# Antibody variants against a bacterial 4Fe-4S ferredoxin-type protein

The target was a bacterial 4Fe-4S ferredoxin-type domain-containing protein. Its site combined an acidic loop and helix segment, hydrophobic helical side chains and a lysine-bearing loop. The binder was an antibody Fv. All structures and binding effects were computed rather than measured.

Target sequence: MGKVLRDYEVYLVYVDSDRCDSCEECVLMCPTDVFEMPHKAIPVRPQNCLGCLTCTALCKSDAIIITEI

Starting Fv: VH: EVQLLESGGGLVQPGGSLRLSCAASGFTFENSNMSWVRQAPGKGLEWVSSIYAEGDTIYYADSVKGRFTISRDNSKNTLYLQMNSLRAEDTAVYYCARFIYGDAYYPNNDPVWGQGTTVTVSS VL: QAVLTQPASLSASPGASASLTCTLRSGISVGGNLIYWYQQKPGSPPQYLLRYFSDFVKQQGSGVPSRFSGSKDASANAGILLISGLQSEDEADYYCMIRDDGRYVFGGGTKLTVL

Predicted structure:
């Protein structure tokens, strides 16, 4: 019997701005609209993250870290 | 509506120079990553160069590196390609393109291509 | 070895389906790449069709009919453009594209003939 108390997931979304090459792919392709530009990707809506890891897979500069809390 | 319009193509001798322009409208140009792509007669598409919105992040195809210079003027919404030391194999239609556009104030973030401008390098 | 390999030509009948492949070379995984697809008719610039990363993360071009769809075949290391219900206006050249280390790379293109 599962416990509902531990069924939610919260993610820390971090962008290393020094690594980010400003390609904009994570902003474009995030299904829950976590990121915005102006110059570097900024996780302005980290609470929207579903943990799908698409952004880390797309980011060729390895600038994005997603950590479940 | 998003529009990209290339100009500056023409006939030039080998070793010559030419500067292409791409006038952009209908989107926030300074926030976009821009590219040049060329297509030789009867051939496929070949990426030439890209310049990111930052302006400091620039990439070139090996075939043009050292000869071509991409630049932008955000105050004029214009992308440029300076082509030096032109060779016969540079003969192509040159397209301006925006492949990725992540601006929250879109009207349209689909990839967009211009109509192309023709460069002919006589051998 | 070319980064992206497409068959040079493909023929199919009206109303049938065509499956256009875009194979990535060894060392570049299709699973980690966003695959762009373009259609080009003679005398015209390329036109964007769609981009596909996964069934959850994909985007259809504005005005592109739903009979155009993207997928991946992981065992073949290939992106796939499926065109169902082929119409005569689908006769064109089709290119795949990826972004690889800041650079864009196109496949060689497939000429689709509808007869």
């Amino acid at each position: 019997m599962g416990k509902v108390l531990r069924d939610y997931e919260v993610y820390l979304v971090y962008v290393d701005s020094d690594r980010c090459d400003s390609c904009e792919e994570c902003v474009l392709m995030c299904p829950t609209d976590v990121f915005e530009m102006p110059h570097k990707a900024i996780p302005v809506r980290p609470q929207n993250c579903l943990g799908c890891l698409t952004c880390t897979a797309l980011c060729k500069s390895d600038a994005i870290i997603i950590t479940e809390i | 509506e998003v529009q990209l319009l290339e100009s500056g193509g023409g006939l030039v001798q080998p070793g010559g120079s030419l500067r292409l322009s791409c006038a952009a409208s209908g989107f926030t140009f300074e926030n976009s990553n821009m590219s040049w792509v060329r297509q030789a007669p009867g051939k496929g598409l070949e990426w030439v160069s890209s310049i990111y919105a930052e302006g400091d992040t620039i990439y070139y195809a090996d075939s043009v590196k050292g000869r071509f210079t991409i630049s932008r003027d955000n105050s004029k919404n214009t992308l440029y390609l300076q082509m030096n030391s032109l060779r016969a194999e540079d003969t192509a239609v040159y397209y301006c393109a925006r492949f990725i556009y992540g601006d929250a104030y879109y009207p349209n973030n689909d990839p967009v291509w211009g109509q192309g401008t023709t460069v002919t390098v006589s051998s | 070895q070319a980064v992206l390999t497409q068959p040079a030509s493909l023929s199919a009948s009206p109303g049938a389906s065509a499956s256009l492949t875009c194979t990535l070379r060894s060392g570049i995984s299709v699973g980690g790449n966003l695959i762009y697809w373009y259609q080009q008719k003679p005398g015209s610039p390329p036109q964007y069709l769609l981009r596909y990363f996964s069934d959850f993360v994909k985007q259809q071009g504005s005005g592109v009919p739903s009979r155009f769809s993207g997928s991946k075949d992981a065992s073949a290391n290939a992106g796939i453009l499926l065109i169902s219900g082929l119409q005569s206006e689908d006769e064109a050249d089709y290119y795949c594209m990826i972004r690889d280390d800041g650079r864009y790379v196109f496949g060689g293109g497939t000429k689709l003939t509808v007869l």

Binder residues are marked HC (heavy chain) or LC (light chain) and numbered sequentially along each chain; unmarked residues belong to the target. Each trial was compared with the parent, the best design up to that point.

## CDR-L1 and the heavy-chain loops

In the first trial, LC G32R was predicted to improve binding. The CDR-L1 glycine had offered only a backbone hydrogen bond to Lys60. Arginine hydrogen-bonded to the backbone of Thr56, Ala57 and Cys59, lay against Lys60 and formed a salt bridge with Asp62. Its guanidinium group plausibly suited the carbonyls exposed where a helix ends. The replacement was kept.

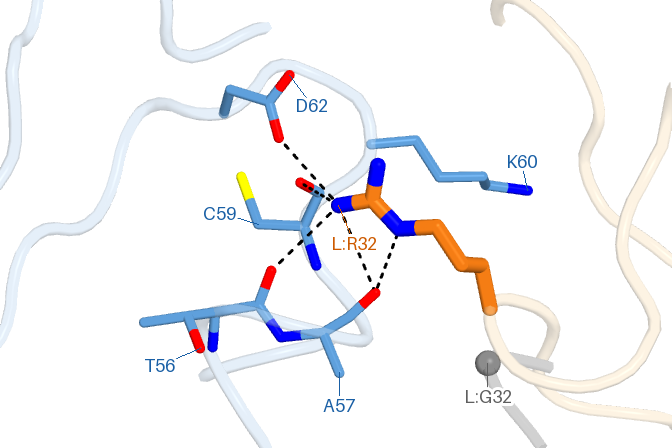
LC G32R is shown with Thr56, Ala57, Cys59, Lys60 and Asp62, with the old side chain gray, the new one orange and target residues blue. Dashes in these pictures mark polar contacts in a single prediction; the text goes by what most predictions agree on, which may be fewer bonds.

When HC E54D was introduced, modelled binding stayed about the same. The CDR-H2 glutamate had contacted Ser22, His39 and Lys40 and hydrogen-bonded to His39, which the shorter aspartate scarcely reached. A new salt bridge between LC Arg99 and Glu25 may have offset the loss. The parent was retained.

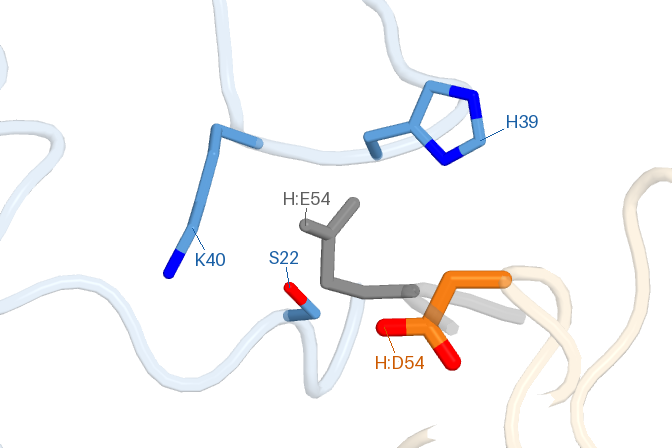
HC E54D is shown with Ser22, His39 and Lys40.

HC G102N counted as a gain in predicted binding. The CDR-H3 glycine had made a backbone hydrogen bond to Glu24. Asparagine bonded to the Glu24 side chain and the backbone of Glu24 and Leu28, while resting against Val27 and Leu28. A compact amide, able to donate and accept hydrogen bonds, appeared well matched to these groups. This variant became the parent.

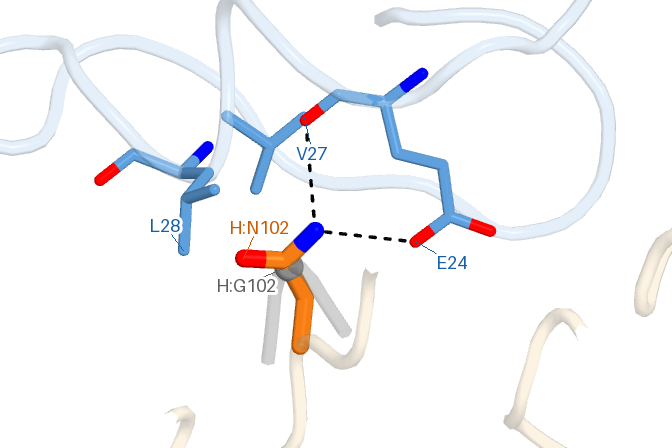
HC G102N is shown with Glu24, Val27 and Leu28.

As for LC G31I, the Fv was expected to bind about as well as before. Neither residue at this CDR-L1 position made lasting target contact, so the added hydrophobic bulk probably had nothing to cover. It was not kept.

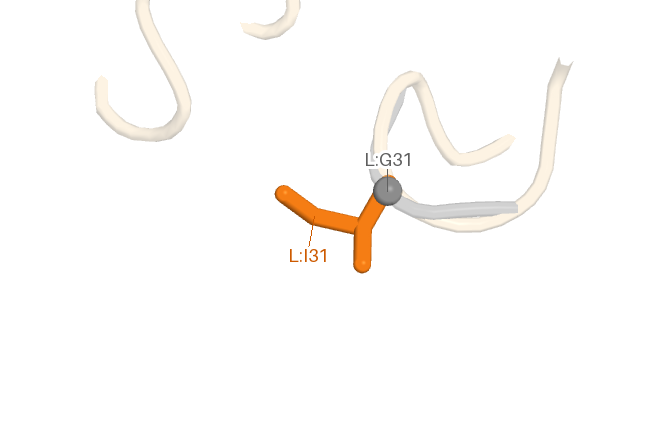
LC G31I is shown with no target residue close enough to draw.

In the HC E54D/A104K variant, predicted recognition of the target was better. HC Asp54 stayed against His39 but lost the hydrogen bond, and LC Arg99 gained a salt bridge with Glu25. Neither alanine nor lysine at HC position 104 contacted the target steadily. Because HC E54D had been neutral, added positive charge near an acidic target was a plausible cause, although that earlier test used a different parent. Both replacements were carried forward.

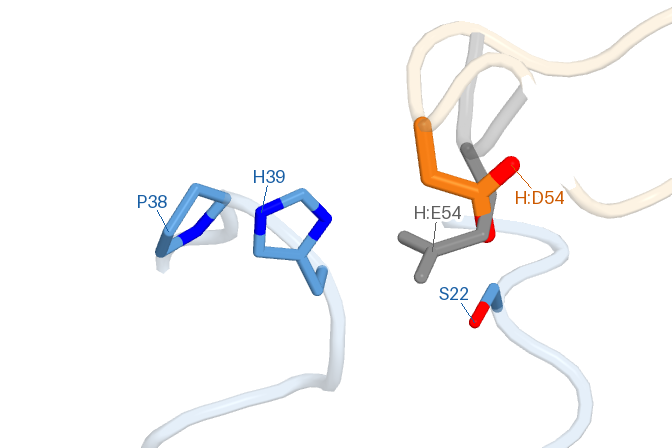
HC E54D is shown with Ser22, Pro38 and His39.

The HC N33K variant was predicted to bind much like the parent. The CDR-H1 asparagine had only grazed Ser22, Cys23 and Glu24, whereas lysine bonded to the Ser22 backbone and formed a salt bridge with Glu24. Meanwhile, HC Tyr52 lost contact with Cys23 and LC Arg32 lost its bond to Thr56, possibly cancelling the benefit. The parent stood.

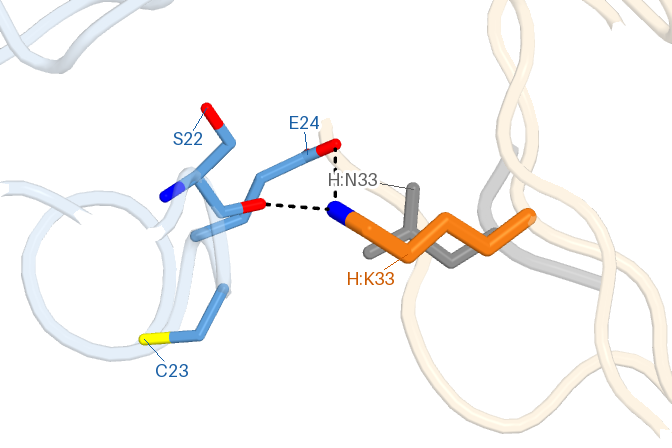
HC N33K is shown with Ser22, Cys23 and Glu24.

## CDR-H3 and the surrounding loops

When HC N102M/LC F56Y was introduced, computed binding was impaired. Methionine kept contact with Val27 but gave up the asparagine's hydrogen bonds, and both this position and HC Asn109 lost contact with Leu28. In CDR-L2, tyrosine did not preserve the phenylalanine's contact with Pro31. Either replacement could have contributed, and neither was kept.

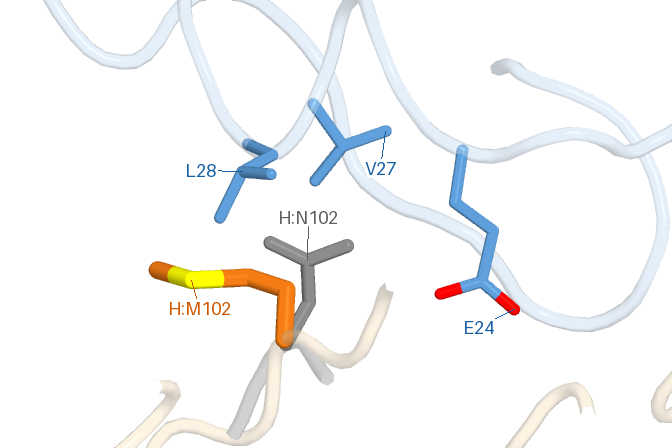
HC N102M is shown with Glu24, Val27 and Leu28.

HC N102R/LC R99N amounted to a large loss in predicted binding. HC Arg102 reached Asp33 and the Val27 backbone but abandoned the bonds to Glu24 and Leu28. In CDR-L3, LC Asn99 retained a backbone bond to Lys60 while losing the Cys23 contact and the salt bridges with Asp21 and Glu25. The new salt bridge to Asp33 apparently could not make up for disrupting two polar networks. The pair was discarded.

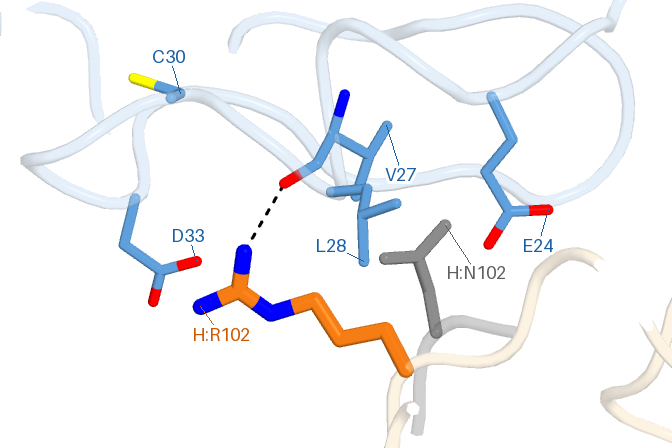
HC N102R is shown with Glu24, Val27, Leu28, Cys30 and Asp33.

As for HC N102A/LC F56S, the Fv ended up with weaker modelled binding. Alanine still touched Val27 and Leu28 and made a backbone bond to Glu24, but its methyl group could not replace the amide's hydrogen bonds. Serine lost the aromatic contact with Pro31. The two effects were not separable, and the parent was retained.

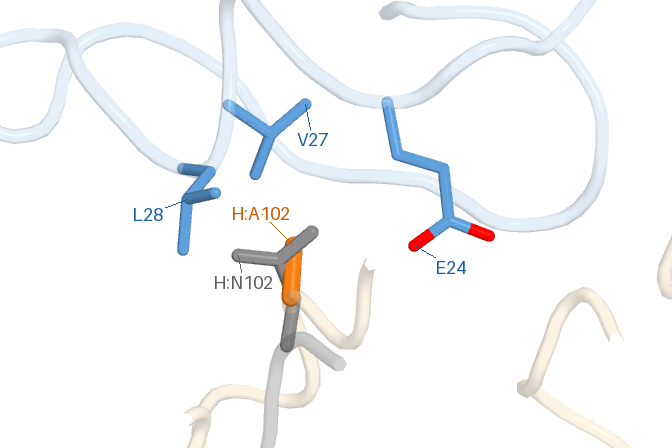
HC N102A is shown with Glu24, Val27 and Leu28.

In the LC F53I/R99E variant, predicted recognition was poorer. Isoleucine kept the phenylalanine's contacts with Thr54 and Leu58 but not Ala57. LC Glu99 gained a salt bridge with Lys60, yet placed negative charge beside Asp21 and Glu25, the arginine's former partners. HC Asn102 also lost its bond to the Glu24 backbone. Repulsion and reduced packing may both have mattered, and the pair was dropped.

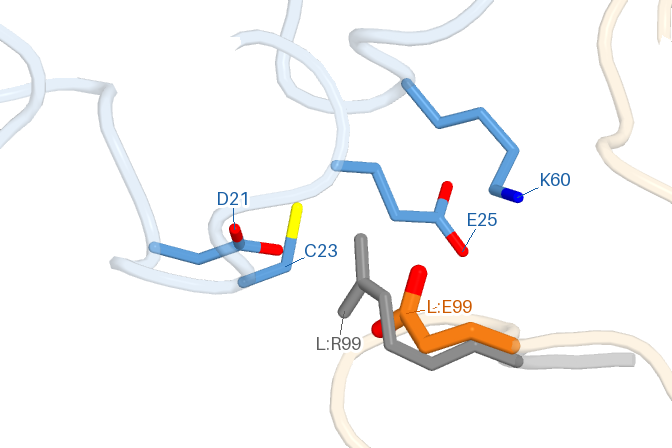
LC R99E is shown with Asp21, Cys23, Glu25 and Lys60.

The HC N33H/N102G variant was predicted to bind less well. Histidine bonded to the Ser22 backbone and lay against Cys23 and Glu24, engaging them more closely than asparagine had. HC Gly102, however, only brushed Glu24 and Val27. The result agreed with the earlier benefit of HC G102N alone, although the histidine's own effect was unknown. Neither replacement was kept.

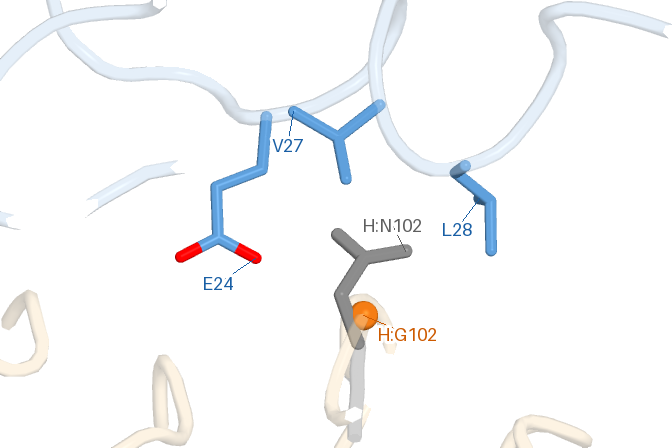
HC N102G is shown with Glu24, Val27 and Leu28.

## The flanks of the interface

When LC R32D was introduced, computed binding changed little. Aspartate exchanged the arginine's entire network for one backbone bond to Lys60. Elsewhere, HC Tyr52 and HC Tyr59 gained contacts with Asp21, and HC Ile100 with Glu25, while LC Asn33 and LC Arg99 each lost one with Lys60. The heavy-chain gains may have compensated, so positive charge did not appear essential here. Arginine remained in the parent.

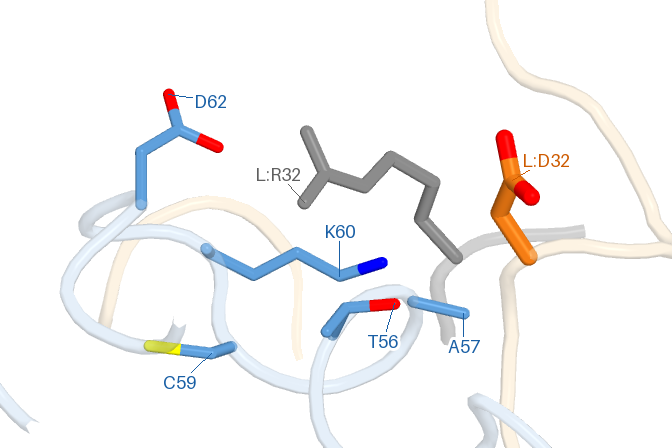
LC R32D is shown with Thr56, Ala57, Cys59, Lys60 and Asp62.

HC Y52Q was rated neutral for predicted binding. Tyrosine had rested against Ser22 and Cys23, whereas glutamine touched Ser22 and bonded to its backbone. Glu25 lost its salt bridge with LC Arg99 but gained contact with LC Leu34 and a hydrogen bond from LC Tyr36. These exchanges seemed to balance, and the replacement was not adopted.

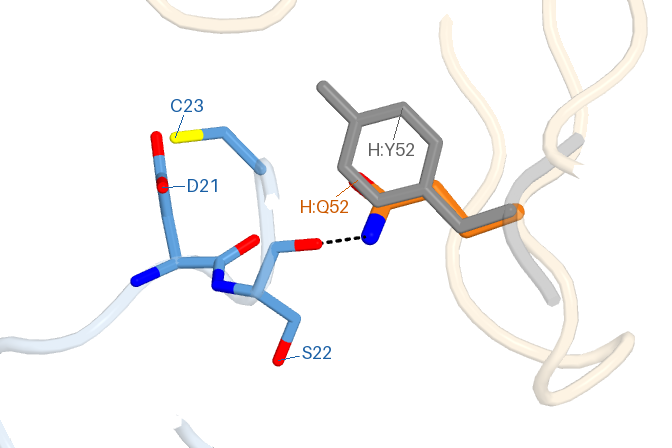
HC Y52Q is shown with Asp21, Ser22 and Cys23.

As for LC V57A, the Fv was expected to bind better. The CDR-L2 valine had sat against Met29 and Thr54, which alanine hardly reached, and LC Leu34 gained contact with Glu25. The contacts did not clearly explain the gain, though a smaller side chain may have let neighbouring residues settle. This variant became the parent.

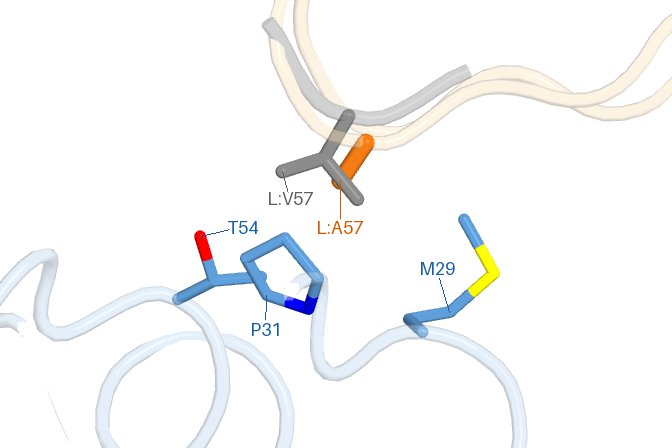
LC V57A is shown with Met29, Pro31 and Thr54.

In the HC Y106S variant, modelled recognition was intact. Neither residue at this CDR-H3 position engaged the target consistently, which probably made the ring dispensable. The parent was unchanged.

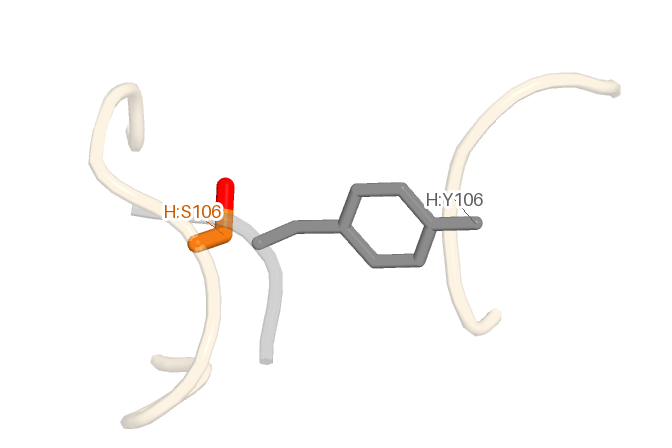
HC Y106S is shown with no target residue close enough to draw.

The LC K58R variant was predicted to bind about equally well. Both side chains carried positive charge and only skimmed Met29, leaving the interface essentially as it was. The replacement was not kept.

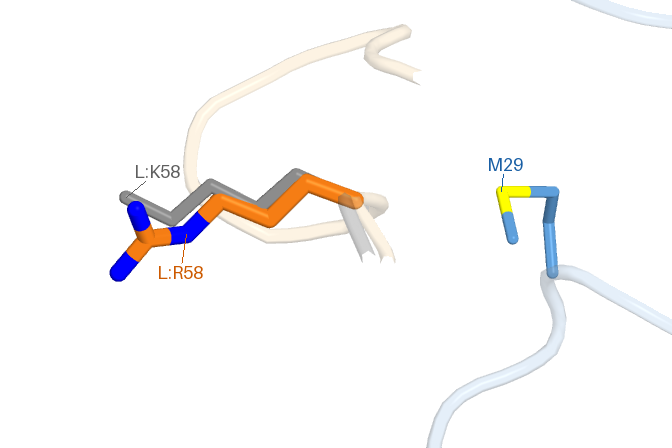
LC K58R is shown with Met29.

When HC N31Y/LC R32L was introduced, predicted binding declined. HC Tyr31 contacted Pro38, whereas asparagine had only grazed Glu24. LC Leu32 touched Ala57, but its nonpolar side chain could reproduce neither the arginine's hydrogen bonds nor its salt bridge with Asp62. Losing these without enough compensation was a possible cause, although the tyrosine could also have contributed. The pair was set aside.

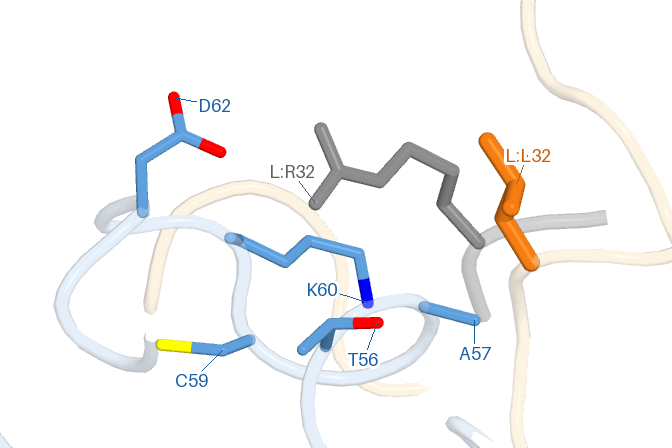
LC R32L is shown with Thr56, Ala57, Cys59, Lys60 and Asp62.

## The whole interface

The best design combined HC E54D/G102N/A104K with LC G32R/V57A. Its predicted binding was far better than that of the starting Fv, and its interface was modelled with moderate confidence. In this model, HC Lys104 formed a salt bridge with Glu36 that had not been seen when the lysine was introduced.

Final Fv: VH: EVQLLESGGGLVQPGGSLRLSCAASGFTFENSNMSWVRQAPGKGLEWVSSIYADGDTIYYADSVKGRFTISRDNSKNTLYLQMNSLRAEDTAVYYCARFIYNDKYYPNNDPVWGQGTTVTVSS VL: QAVLTQPASLSASPGASASLTCTLRSGISVGRNLIYWYQQKPGSPPQYLLRYFSDFAKQQGSGVPSRFSGSKDASANAGILLISGLQSEDEADYYCMIRDDGRYVFGGGTKLTVL

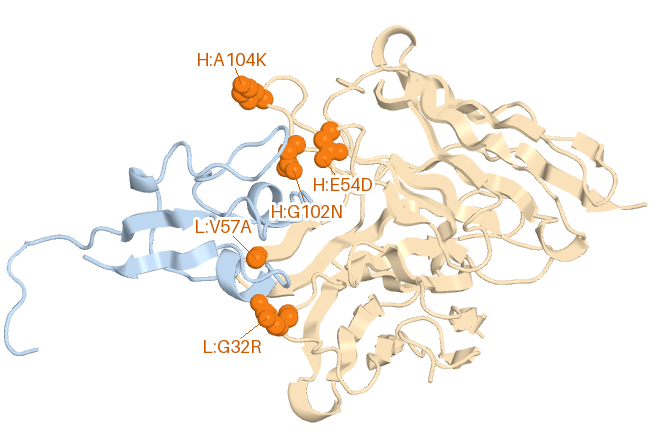
The final complex is shown with the target pale blue, the binder pale orange and side chains that differ from the start as orange spheres.

The predictions favored a compact amide at HC position 102, bonding to Glu24 and Leu28, and arginine at LC position 99, facing Asp21 and Glu25. Every variant that removed either fared worse, although each carried a second replacement. At LC position 32, arginine reaching the helix end and Asp62 was preferred to glycine, but aspartate was tolerated. LC Phe53 supplied aromatic packing against Thr54, Ala57 and Leu58, while the smaller alanine was preferred to valine at LC position 57. HC Lys104 was favored together with HC Asp54.

The predictions argued against stripping the amide from HC position 102 and, less certainly, against a neutral or acidic residue at LC position 99 or leucine at LC position 32. Single replacements with little or no target contact offered no predicted benefit, and new contacts did not reliably help when others were lost.